Nanobody design against an Agenet-like domain-containing protein

The site on this Agenet-like domain-containing protein from Pseudomonadota poses a mixed chemical problem. Its strands and loops place aromatic rings and methionines beside acidic and basic groups, so a binder must cover nonpolar surface without leaving buried polar atoms short of partners.

The target sequence is: MKSKIFLAAGILAALVTSASAQTVGDWVLGNYKGGAYWFPGVVEKTGNGTVTVVYDDGDRETVGLTAVRPYDWMIGMKVECNFQGQGNWYPGTISALAGETIGIAYDDGDKETTKTGRCRSR

The starting nanobody is: EVQLQASGGGLVQAGGSLRLSCAASRSSVTINVMGWYRQAPGKQRELVASISRRGRTYYPDSVKGRFAISRDNAENTVYLQMNSLKPEDTAVYYCNTLTNRREEFWGQGTQVTVSS

Predicted structure:
Amino acid sequence: MKSKIFLAAGILAALVTSASAQTVGDWVLGNYKGGAYWFPGVVEKTGNGTVTVVYDDGDRETVGLTAVRPYDWMIGMKVECNFQGQGNWYPGTISALAGETIGIAYDDGDKETTKTGRCRSR
Amino acid sequence: EVQLQASGGGLVQAGGSLRLSCAASRSSVTINVMGWYRQAPGKQRELVASISRRGRTYYPDSVKGRFAISRDNAENTVYLQMNSLKPEDTAVYYCNTLTNRREEFWGQGTQVTVSS
């Protein structure tokens, strides 16, 4: 009895979180091409076991449910951003966040107001 | 479309504690981030704590170690435990939410007054 209650509650909570996290229009983090980083985007459509994400930078990808998680970026969180869009990624801390506009205090002391599509998290 | 109701403010002596709570109304959207801000008269509103749906927290240095944020995802309620209170913590405290659609919603605020 006790093990069934523990197992059912834990497993059910995990399954419900995964199944209920993706609705068209949701802001999500997608694991772009299965790499090390998660990028912000919007759910464009859902399939049978799949989600199509339009990333904030304009790329599009259809992925399995394990490659999508809730968008949870917030002030104080560590991210990497493509400084001035020049192709190099630098670590920093989110200092402001409003829609797709994001403020970054870089670890080296530089600051930038940029777009979420130029940033990624682990 | 999300309404926030904050409570738990009041008057407390320096060194004391208060616990704020803030309940978000039911909605079709998911609340990804909940937070507490404060604003003293004549000052800018400042973040004092935030918490993600997965439980990741953030605190600025001015309150780190003294304040603890928590949330109950089933009740859409966020709490702020404030310990070792100082007169400079006196402010109106506002809760806010950031939804899974990147929409921001704010509560009316609750007054916290810390006397010396």
């Amino acid at each position: 009895m006790k093990s069934k209650i523990f197992l059912a509650a834990g497993i059910l909570a995990a399954l419900v979180t995964s199944a209920s996290a993706q609705t068209v229009g949701d802001w999500v983090l997608g694991n772009y091409k299965g790499g090390a980083y998660w990028f912000p985007g919007v759910v464009e459509k859902t399939g049978n076991g799949t989600v199509t994400v339009v990333y904030d930078d304009g790329d599009r990808e259809t992925v399995g449910l394990t490659a999508v998680r809730p968008y949870d970026w917030m002030i104080g969180m560590k991210v990497e951003c493509n400084f001035q869009g020049q192709g190099n990624w630098y670590p920093g801390t989110i200092s402001a966040l409003a829609g797709e506009t994001i403020g970054i205090a870089y670890d080296d002391g530089d600051k930038e107001t940029t777009k979420t599509g130029r940033c990624r998290s682990r | 479309e999300v309404q926030l109701q904050a409570s738990g403010g009041g008057l407390v002596q320096a060194g004391g504690s208060l616990r704020l709570s803030c309940a978000a109304s039911r909605s079709s959207v998911t609340i990804n981030v909940m937070g507490w801000y404060r604003q003293a008269p004549g000052k800018q509103r400042e973040l004092v704590a935030s918490i993600s749906r997965r439980g990741r927290t953030y605190y600025p240095d001015s309150v780190k170690g003294r304040f603890a944020i928590s949330r109950d995802n089933a009740e859409n309620t966020v709490y702020l435990q404030m310990n070792s209170l100082k007169p400079e913590d006196t402010a109106v405290y506002y809760c806010n939410t950031l939804t899974n659609r990147r929409e921001e919603f704010w509560g009316q605020g609750t007054q916290v007054t810390v006397s010396s």

All structures and binding effects described here are inferred by computation, and none is measured. Numbering is sequential along each chain and follows no antibody scheme. Every round edits the working design, meaning the best binder so far.

Round 1 makes p.Arg101Ile in the binder's CDR3. The starting nanobody cannot be placed reliably on the target, so Arg101 has no assignable contacts. The edit is predicted to be harmful and is dropped. The variant cannot be placed either, which leaves the cost of trading a charge for a branched hydrocarbon unexplained.

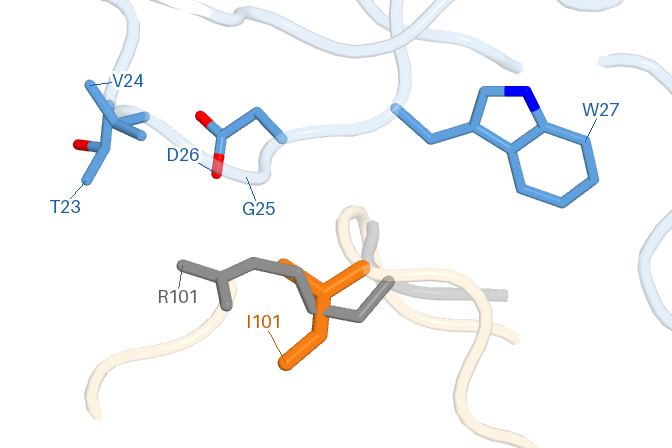
The edit p.Arg101Ile is shown with the old side chain in gray, the new one in orange and target Thr23 through Trp27 in blue. The close-ups each come from a single predicted structure, whose polar contacts are dashed; the text counts only contacts that most of the models share.

Round 2 combines p.Ser50Leu and p.Arg53Gly in CDR2, again with no known partners for the old residues. The pair is predicted to be harmless but brings no gain, so the working design stands. Leu50 rests against target Met74 and Ile75, a reasonable nonpolar match, while Gly53 finds no lasting partner.

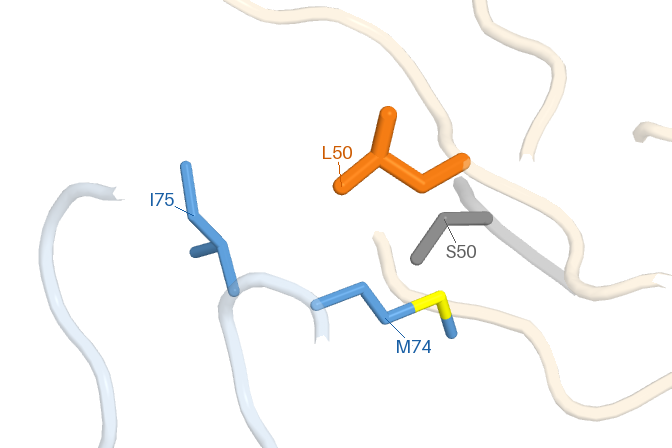
The edit p.Ser50Leu is shown with target Met74 and Ile75.

Round 3 pairs p.Arg53Gly with p.Arg54Asp, replacing adjacent CDR2 arginines whose contacts are undefined. This is predicted to be very helpful, and both edits enter the working design. The nanobody now takes a defined position, with Asp54 against target Pro70 and Gly53 making no steady contact. Less positive charge near target Arg69 may ease the approach, although this round does not separate the edits.

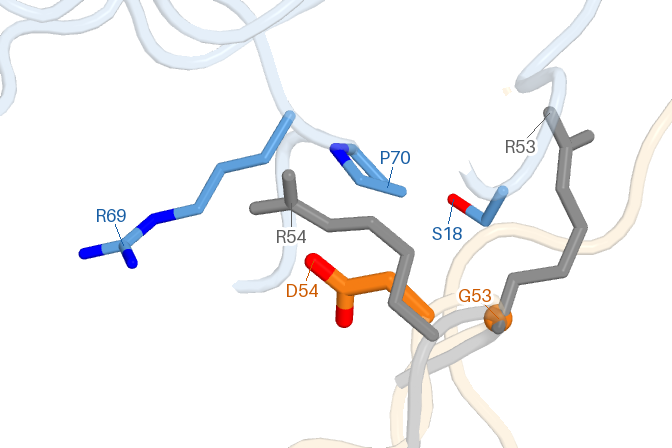
The edits p.Arg53Gly and p.Arg54Asp appear with target Ser18, Arg69 and Pro70, with the old binder laid onto the new pose.

Round 4 tries p.Val33Asn in CDR1 and p.Asp54Gln in CDR2. Val33 lies against target Asp72 and Met74, and Asp54 against target Pro70. The combination is predicted to be very harmful and is discarded. Asn33 keeps the Met74 contact and hydrogen bonds to the backbone of target Trp73, but Gln54 only grazes Pro70 and Asp72. The binder shifts, and despite new contacts elsewhere, its Asn32 and Tyr37 lose hydrogen bonds to the target backbone at Trp27 and Ile75, respectively. The new polar contacts apparently do not pay for the displacement.

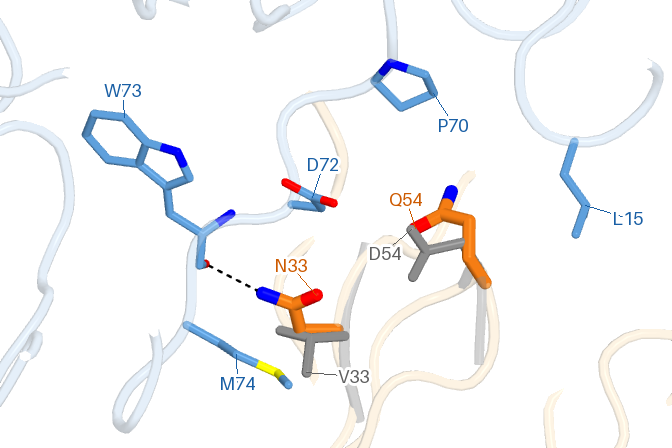
The edits p.Val33Asn and p.Asp54Gln appear with target Pro70, Asp72, Trp73 and Met74, with the old binder laid onto the new pose.

Round 5 makes p.Tyr58Val in CDR2 and p.Leu98Phe in CDR3. Tyr58 covers target Met77, while Leu98 meets target Tyr71 and Asp72. Predicted to be harmful, the pair is not kept. Val58 touches target Met74 and Gly76 instead, and Phe98 merely brushes target Leu97. The binder slides and loses the same hydrogen bonds as in round 4. Shrinking one side chain while enlarging the other probably spoils the fit, even though both replacements are nonpolar.

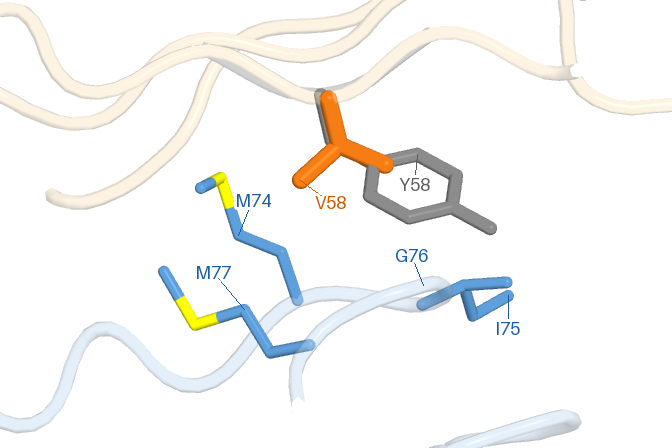
The edit p.Tyr58Val appears with target Met74 through Met77, with the old binder laid onto the new pose.

Round 6 introduces p.Val33Lys and p.Asn100His. Val33 sits on target Asp72 and Met74. Asn100, in CDR3, hydrogen bonds to target Asp26 and pairs backbone to backbone with target Trp27. The edits are predicted to be very harmful and are dropped. No dependable binding position remains. Either larger side chain could crowd a close contact, and lysine's possible attraction to Asp72 does not rescue the design.

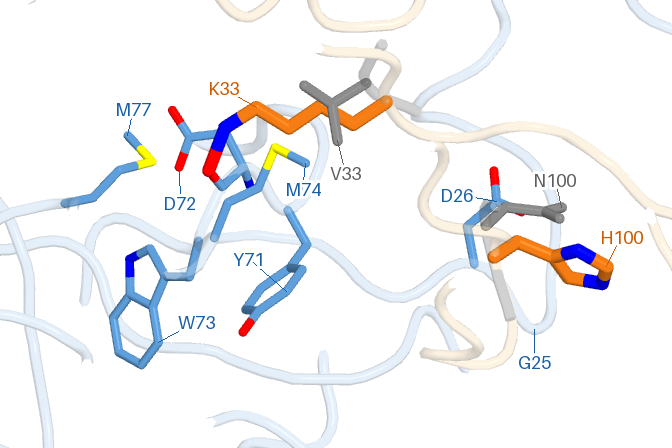
The edits p.Val33Lys and p.Asn100His are shown with target residues including Asp26, Asp72 and Met74.

Round 7 tests p.Arg102Ile alone. This CDR3 arginine lies against target Trp27 and Tyr71, forms a salt bridge with target Asp56 and hydrogen bonds to the backbone of target Gly99. The edit is predicted to be harmful, so arginine stays. Ile102 still touches both rings and Gly99, but the binder sits differently. Isoleucine cannot replace the polar interactions, which may help orient this version of the nanobody.

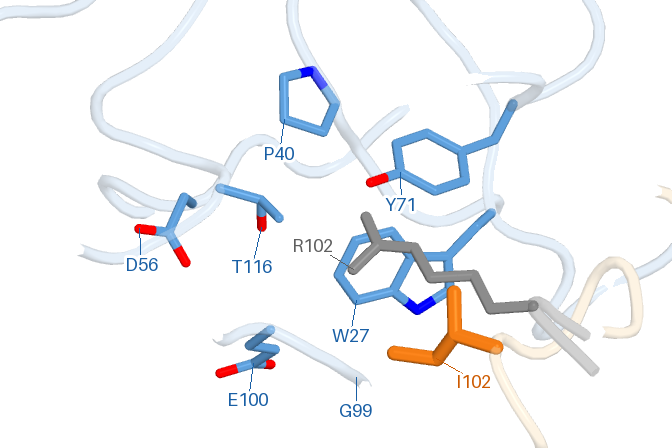
The edit p.Arg102Ile is shown with target residues including Trp27, Asp56, Tyr71 and Gly99.

Round 8 joins p.Asp54Gly to p.Glu104His. Asp54 touches target Pro70, whereas Glu104 in CDR3 has no regular target partner. Together they are predicted to be very harmful, and neither is kept. Gly54 loses Pro70, and His104 only skims target Trp73, Met74 and Leu97. Binder Asn100 and Arg101 also lose contacts with target Asp26 and Gly25, respectively. A looser CDR2 or the removal of negative charge could be responsible.

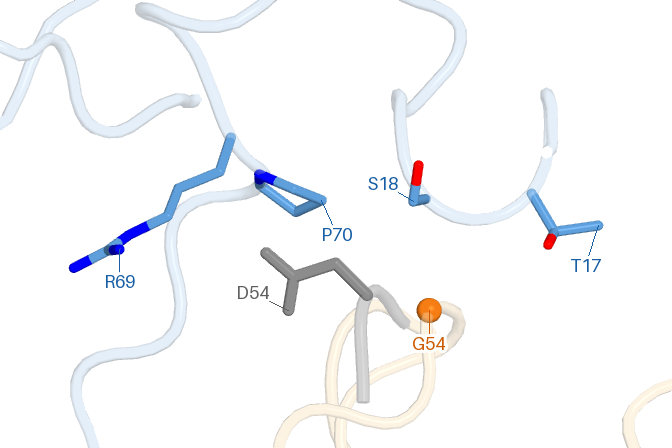
The edit p.Asp54Gly is shown with target Thr17, Ser18, Arg69 and Pro70.

Round 9 makes p.Arg56Tyr and p.Leu98Tyr. Binder Arg56, in CDR2, touches target Arg69 despite their like charges, and Leu98 meets target Tyr71 and Asp72. The result is predicted to be very harmful and is set aside. Tyr56 moves to target Met74 and Met77, while Tyr98 hydrogen bonds to the backbone of target Gly99. The shifted binder loses CDR1 contacts and brings its Asp54 near the similarly negative target Asp72. Taken with round 5, this suggests that a ring fits poorly at position 98, though neither round isolates it.

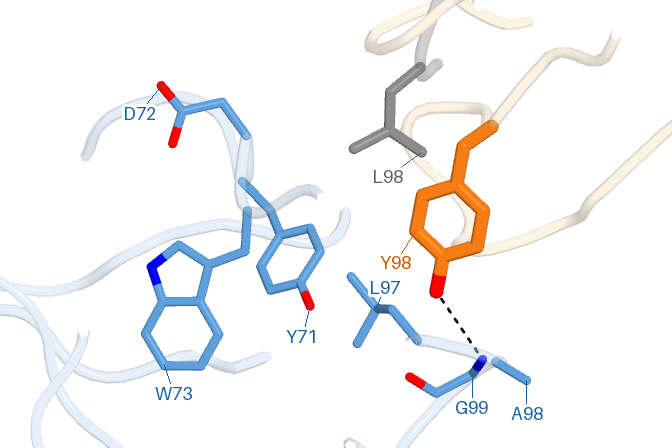
The edit p.Leu98Tyr is shown with target residues including Tyr71, Asp72 and Gly99.

Round 10 combines p.Asn32Met and p.Arg101Asn. Asn32, in CDR1, touches target Pro70 and hydrogen bonds to the target backbone at Trp27 and Tyr71. Arg101 bonds to that backbone at Gly25. These edits are predicted to be very harmful and are dropped. The variant has no reliable placement, plausibly because methionine cannot reproduce the amide's hydrogen bonds and asparagine lacks arginine's reach.

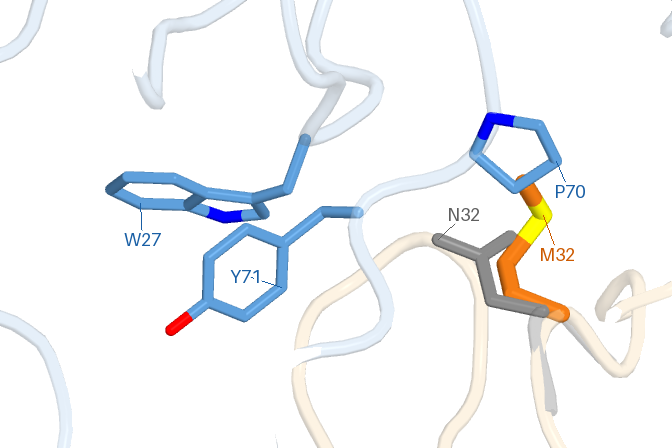
The edit p.Asn32Met appears with target Trp27, Pro70 and Tyr71, with the variant laid onto the earlier design's pose.

Round 11 makes p.Asn96Thr at the base of CDR3, where Asn96 has only glancing contact with target Met74. The edit is predicted to be helpful and joins the working design. Thr96 touches Met74 just as lightly, so its contacts do not explain the gain. Threonine's preference for strands might help support the loop.

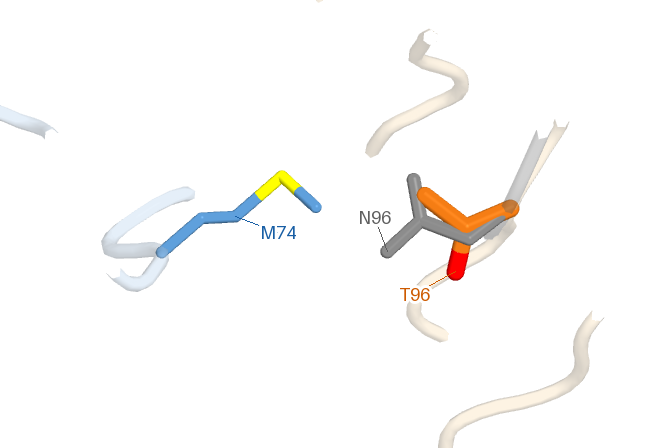
The edit p.Asn96Thr is shown with target Met74.

Round 12 pairs p.Arg56Tyr with p.Arg102Glu. Binder Arg56 adjoins target Arg69, and Arg102 engages target Trp27, Tyr71, Gly99 and Asp56. The pair is predicted to be very harmful, leaving the working design unchanged. The binder can no longer be positioned with confidence. Glu102 may repel target Asp56, but Tyr56 also features in round 9 and could share the blame.

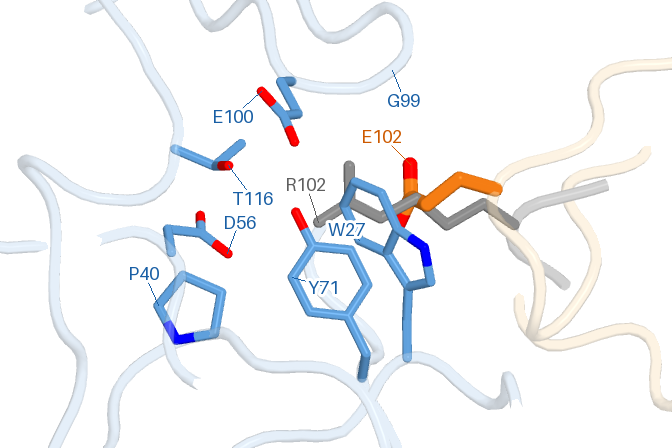
The edit p.Arg102Glu is shown with target residues including Trp27, Asp56, Tyr71 and Glu100.

Round 13 tries p.Asp54Val and p.Asn100Asp. Asp54 rests on target Pro70, while Asn100 hydrogen bonds with target Asp26 and Trp27. The combination is predicted to be very harmful and is discarded. Val54 keeps Pro70 and adds target Ser18, but Asp100 loses the hydrogen bonds and puts a negative charge beside Asp26. That repulsion is a likely contributor, since aspartate and asparagine are nearly the same size.

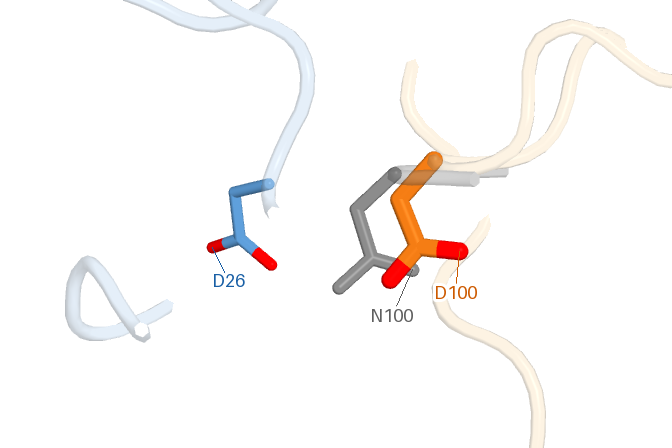
The edit p.Asn100Asp is shown with target Asp26.

Round 14 makes p.Arg101Lys and p.Arg102Met. Arg101 now bonds to the target backbone at Val24 and Gly25 and forms a salt bridge with target Asp26. Arg102 contacts target Trp27, Tyr71, Asp56 and Gly99. The edits are predicted to be harmless, with no advantage to carry forward. Lys101 preserves the Gly25 bond and the salt bridge, while Met102 retains only the aromatic contacts, and binder Ser52 gains contact with target Asp72. A long cation at 101 and nonpolar bulk at 102 appear sufficient here.

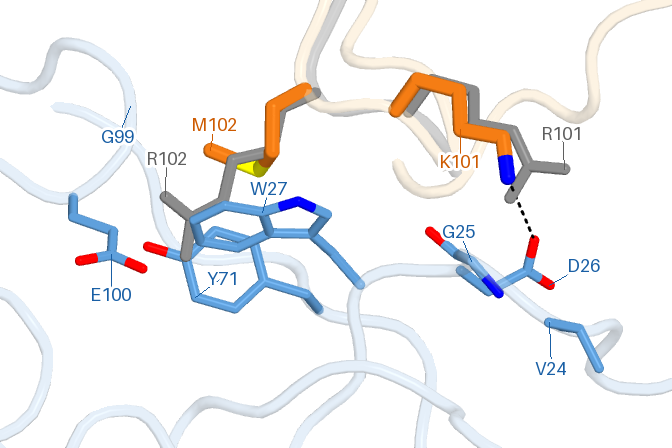
The edits p.Arg101Lys and p.Arg102Met are shown with target residues including Gly25, Asp26, Trp27 and Tyr71.

Round 15 combines p.Gly53Arg and p.Arg102Ile. Gly53 scarcely reaches target Ser18, while Arg102 has its aromatic contacts and its polar links to target Asp56 and Gly99. The pair is predicted to be helpful, and both edits are kept. The restored Arg53 hydrogen bonds to the backbone of target Ala19 and lies against target Pro70, and Ile102 covers target Trp27 and Tyr71. Because isoleucine alone fares worse in round 7, Arg53 plausibly supplies the gain, although Thr96 also distinguishes the two backgrounds.

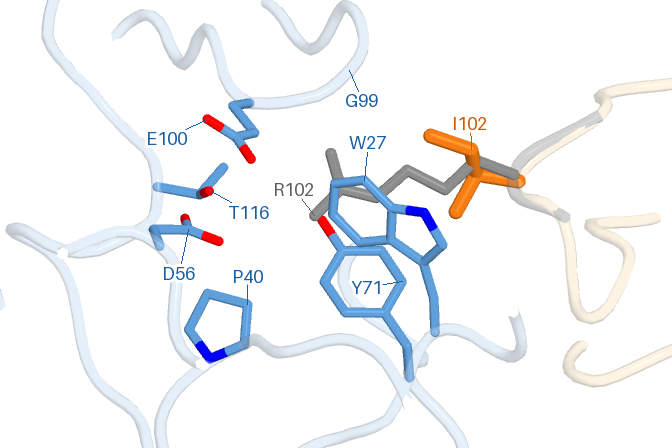
The edit p.Arg102Ile appears among target residues including Trp27, Pro40, Asp56 and Tyr71.

Round 16 tests p.Asn100Tyr, replacing the residue that hydrogen bonds to target Asp26 and pairs with the backbone of target Trp27. It is predicted to be very harmful and is dropped. Tyr100 keeps the backbone pairing and still touches Asp26, but no longer hydrogen bonds to it. As a lone edit, this is the clearest sign that the small amide matters.

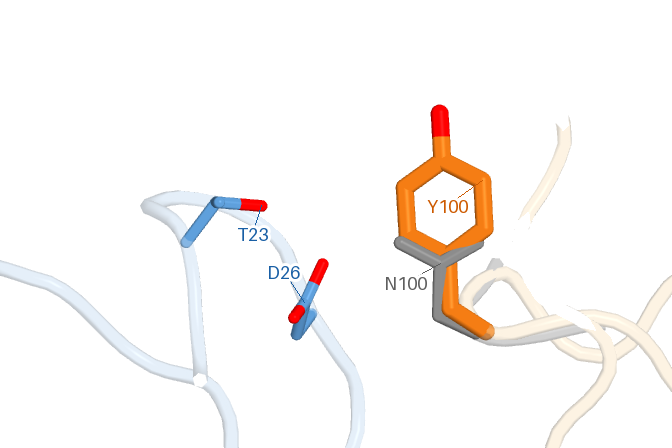
The edit p.Asn100Tyr is shown with target Thr23 and Asp26.

The best design overall comes from round 15 and differs from the start by p.Arg54Asp, p.Asn96Thr and p.Arg102Ile. It is predicted to be far better than the starting nanobody, with a confidently modelled interface.

Its sequence is: EVQLQASGGGLVQAGGSLRLSCAASRSSVTINVMGWYRQAPGKQRELVASISRDGRTYYPDSVKGRFAISRDNAENTVYLQMNSLKPEDTAVYYCTTLTNRIEEFWGQGTQVTVSS

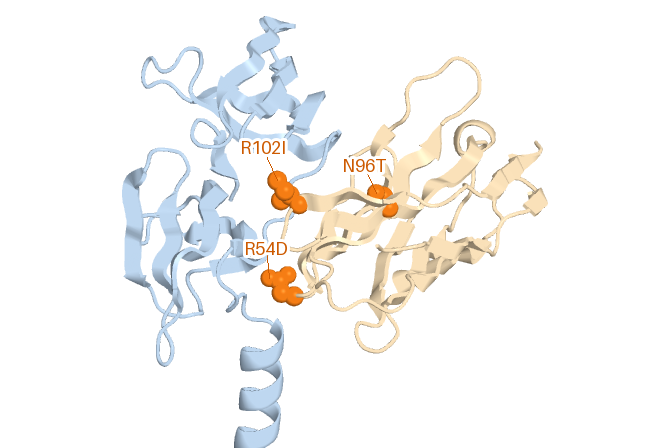
The whole final complex is shown with the target in pale blue, the binder in pale orange and the side chains that differ from the start as orange spheres.

The predictions favor a CDR3 that hydrogen bonds along target Val24 through Trp27. Asparagine at binder position 100 has the most direct support, and arginine or lysine at 101 complements target Asp26. Position 102 suits a side chain that can cover target Trp27 and Tyr71, with arginine, methionine or isoleucine serving according to the accompanying edits. Leu98 adds contact with Tyr71, and threonine is preferred to asparagine at 96.

Along target Pro70 through Lys78, the predictions favor keeping the binder's compact Asn32 and Val33. Binder Tyr37 and Tyr58 combine methionine contacts with hydrogen bonds to the target backbone, Leu47 covers target Gly76 and Met77, and Ser52 bonds to target Asp72, though positions 37, 47 and 52 are untested. Binder Arg53 and Asp54 meet target Pro70, and every variant that replaces Asp54 fares much worse.

The predictions argue against tyrosine at binder position 100. With less certainty, because the evidence comes from paired edits, they also disfavor acids at 100 or 102, histidine at 100, aromatic rings at 56 or 98, valine at 58, methionine at 32 and polar replacements for Val33.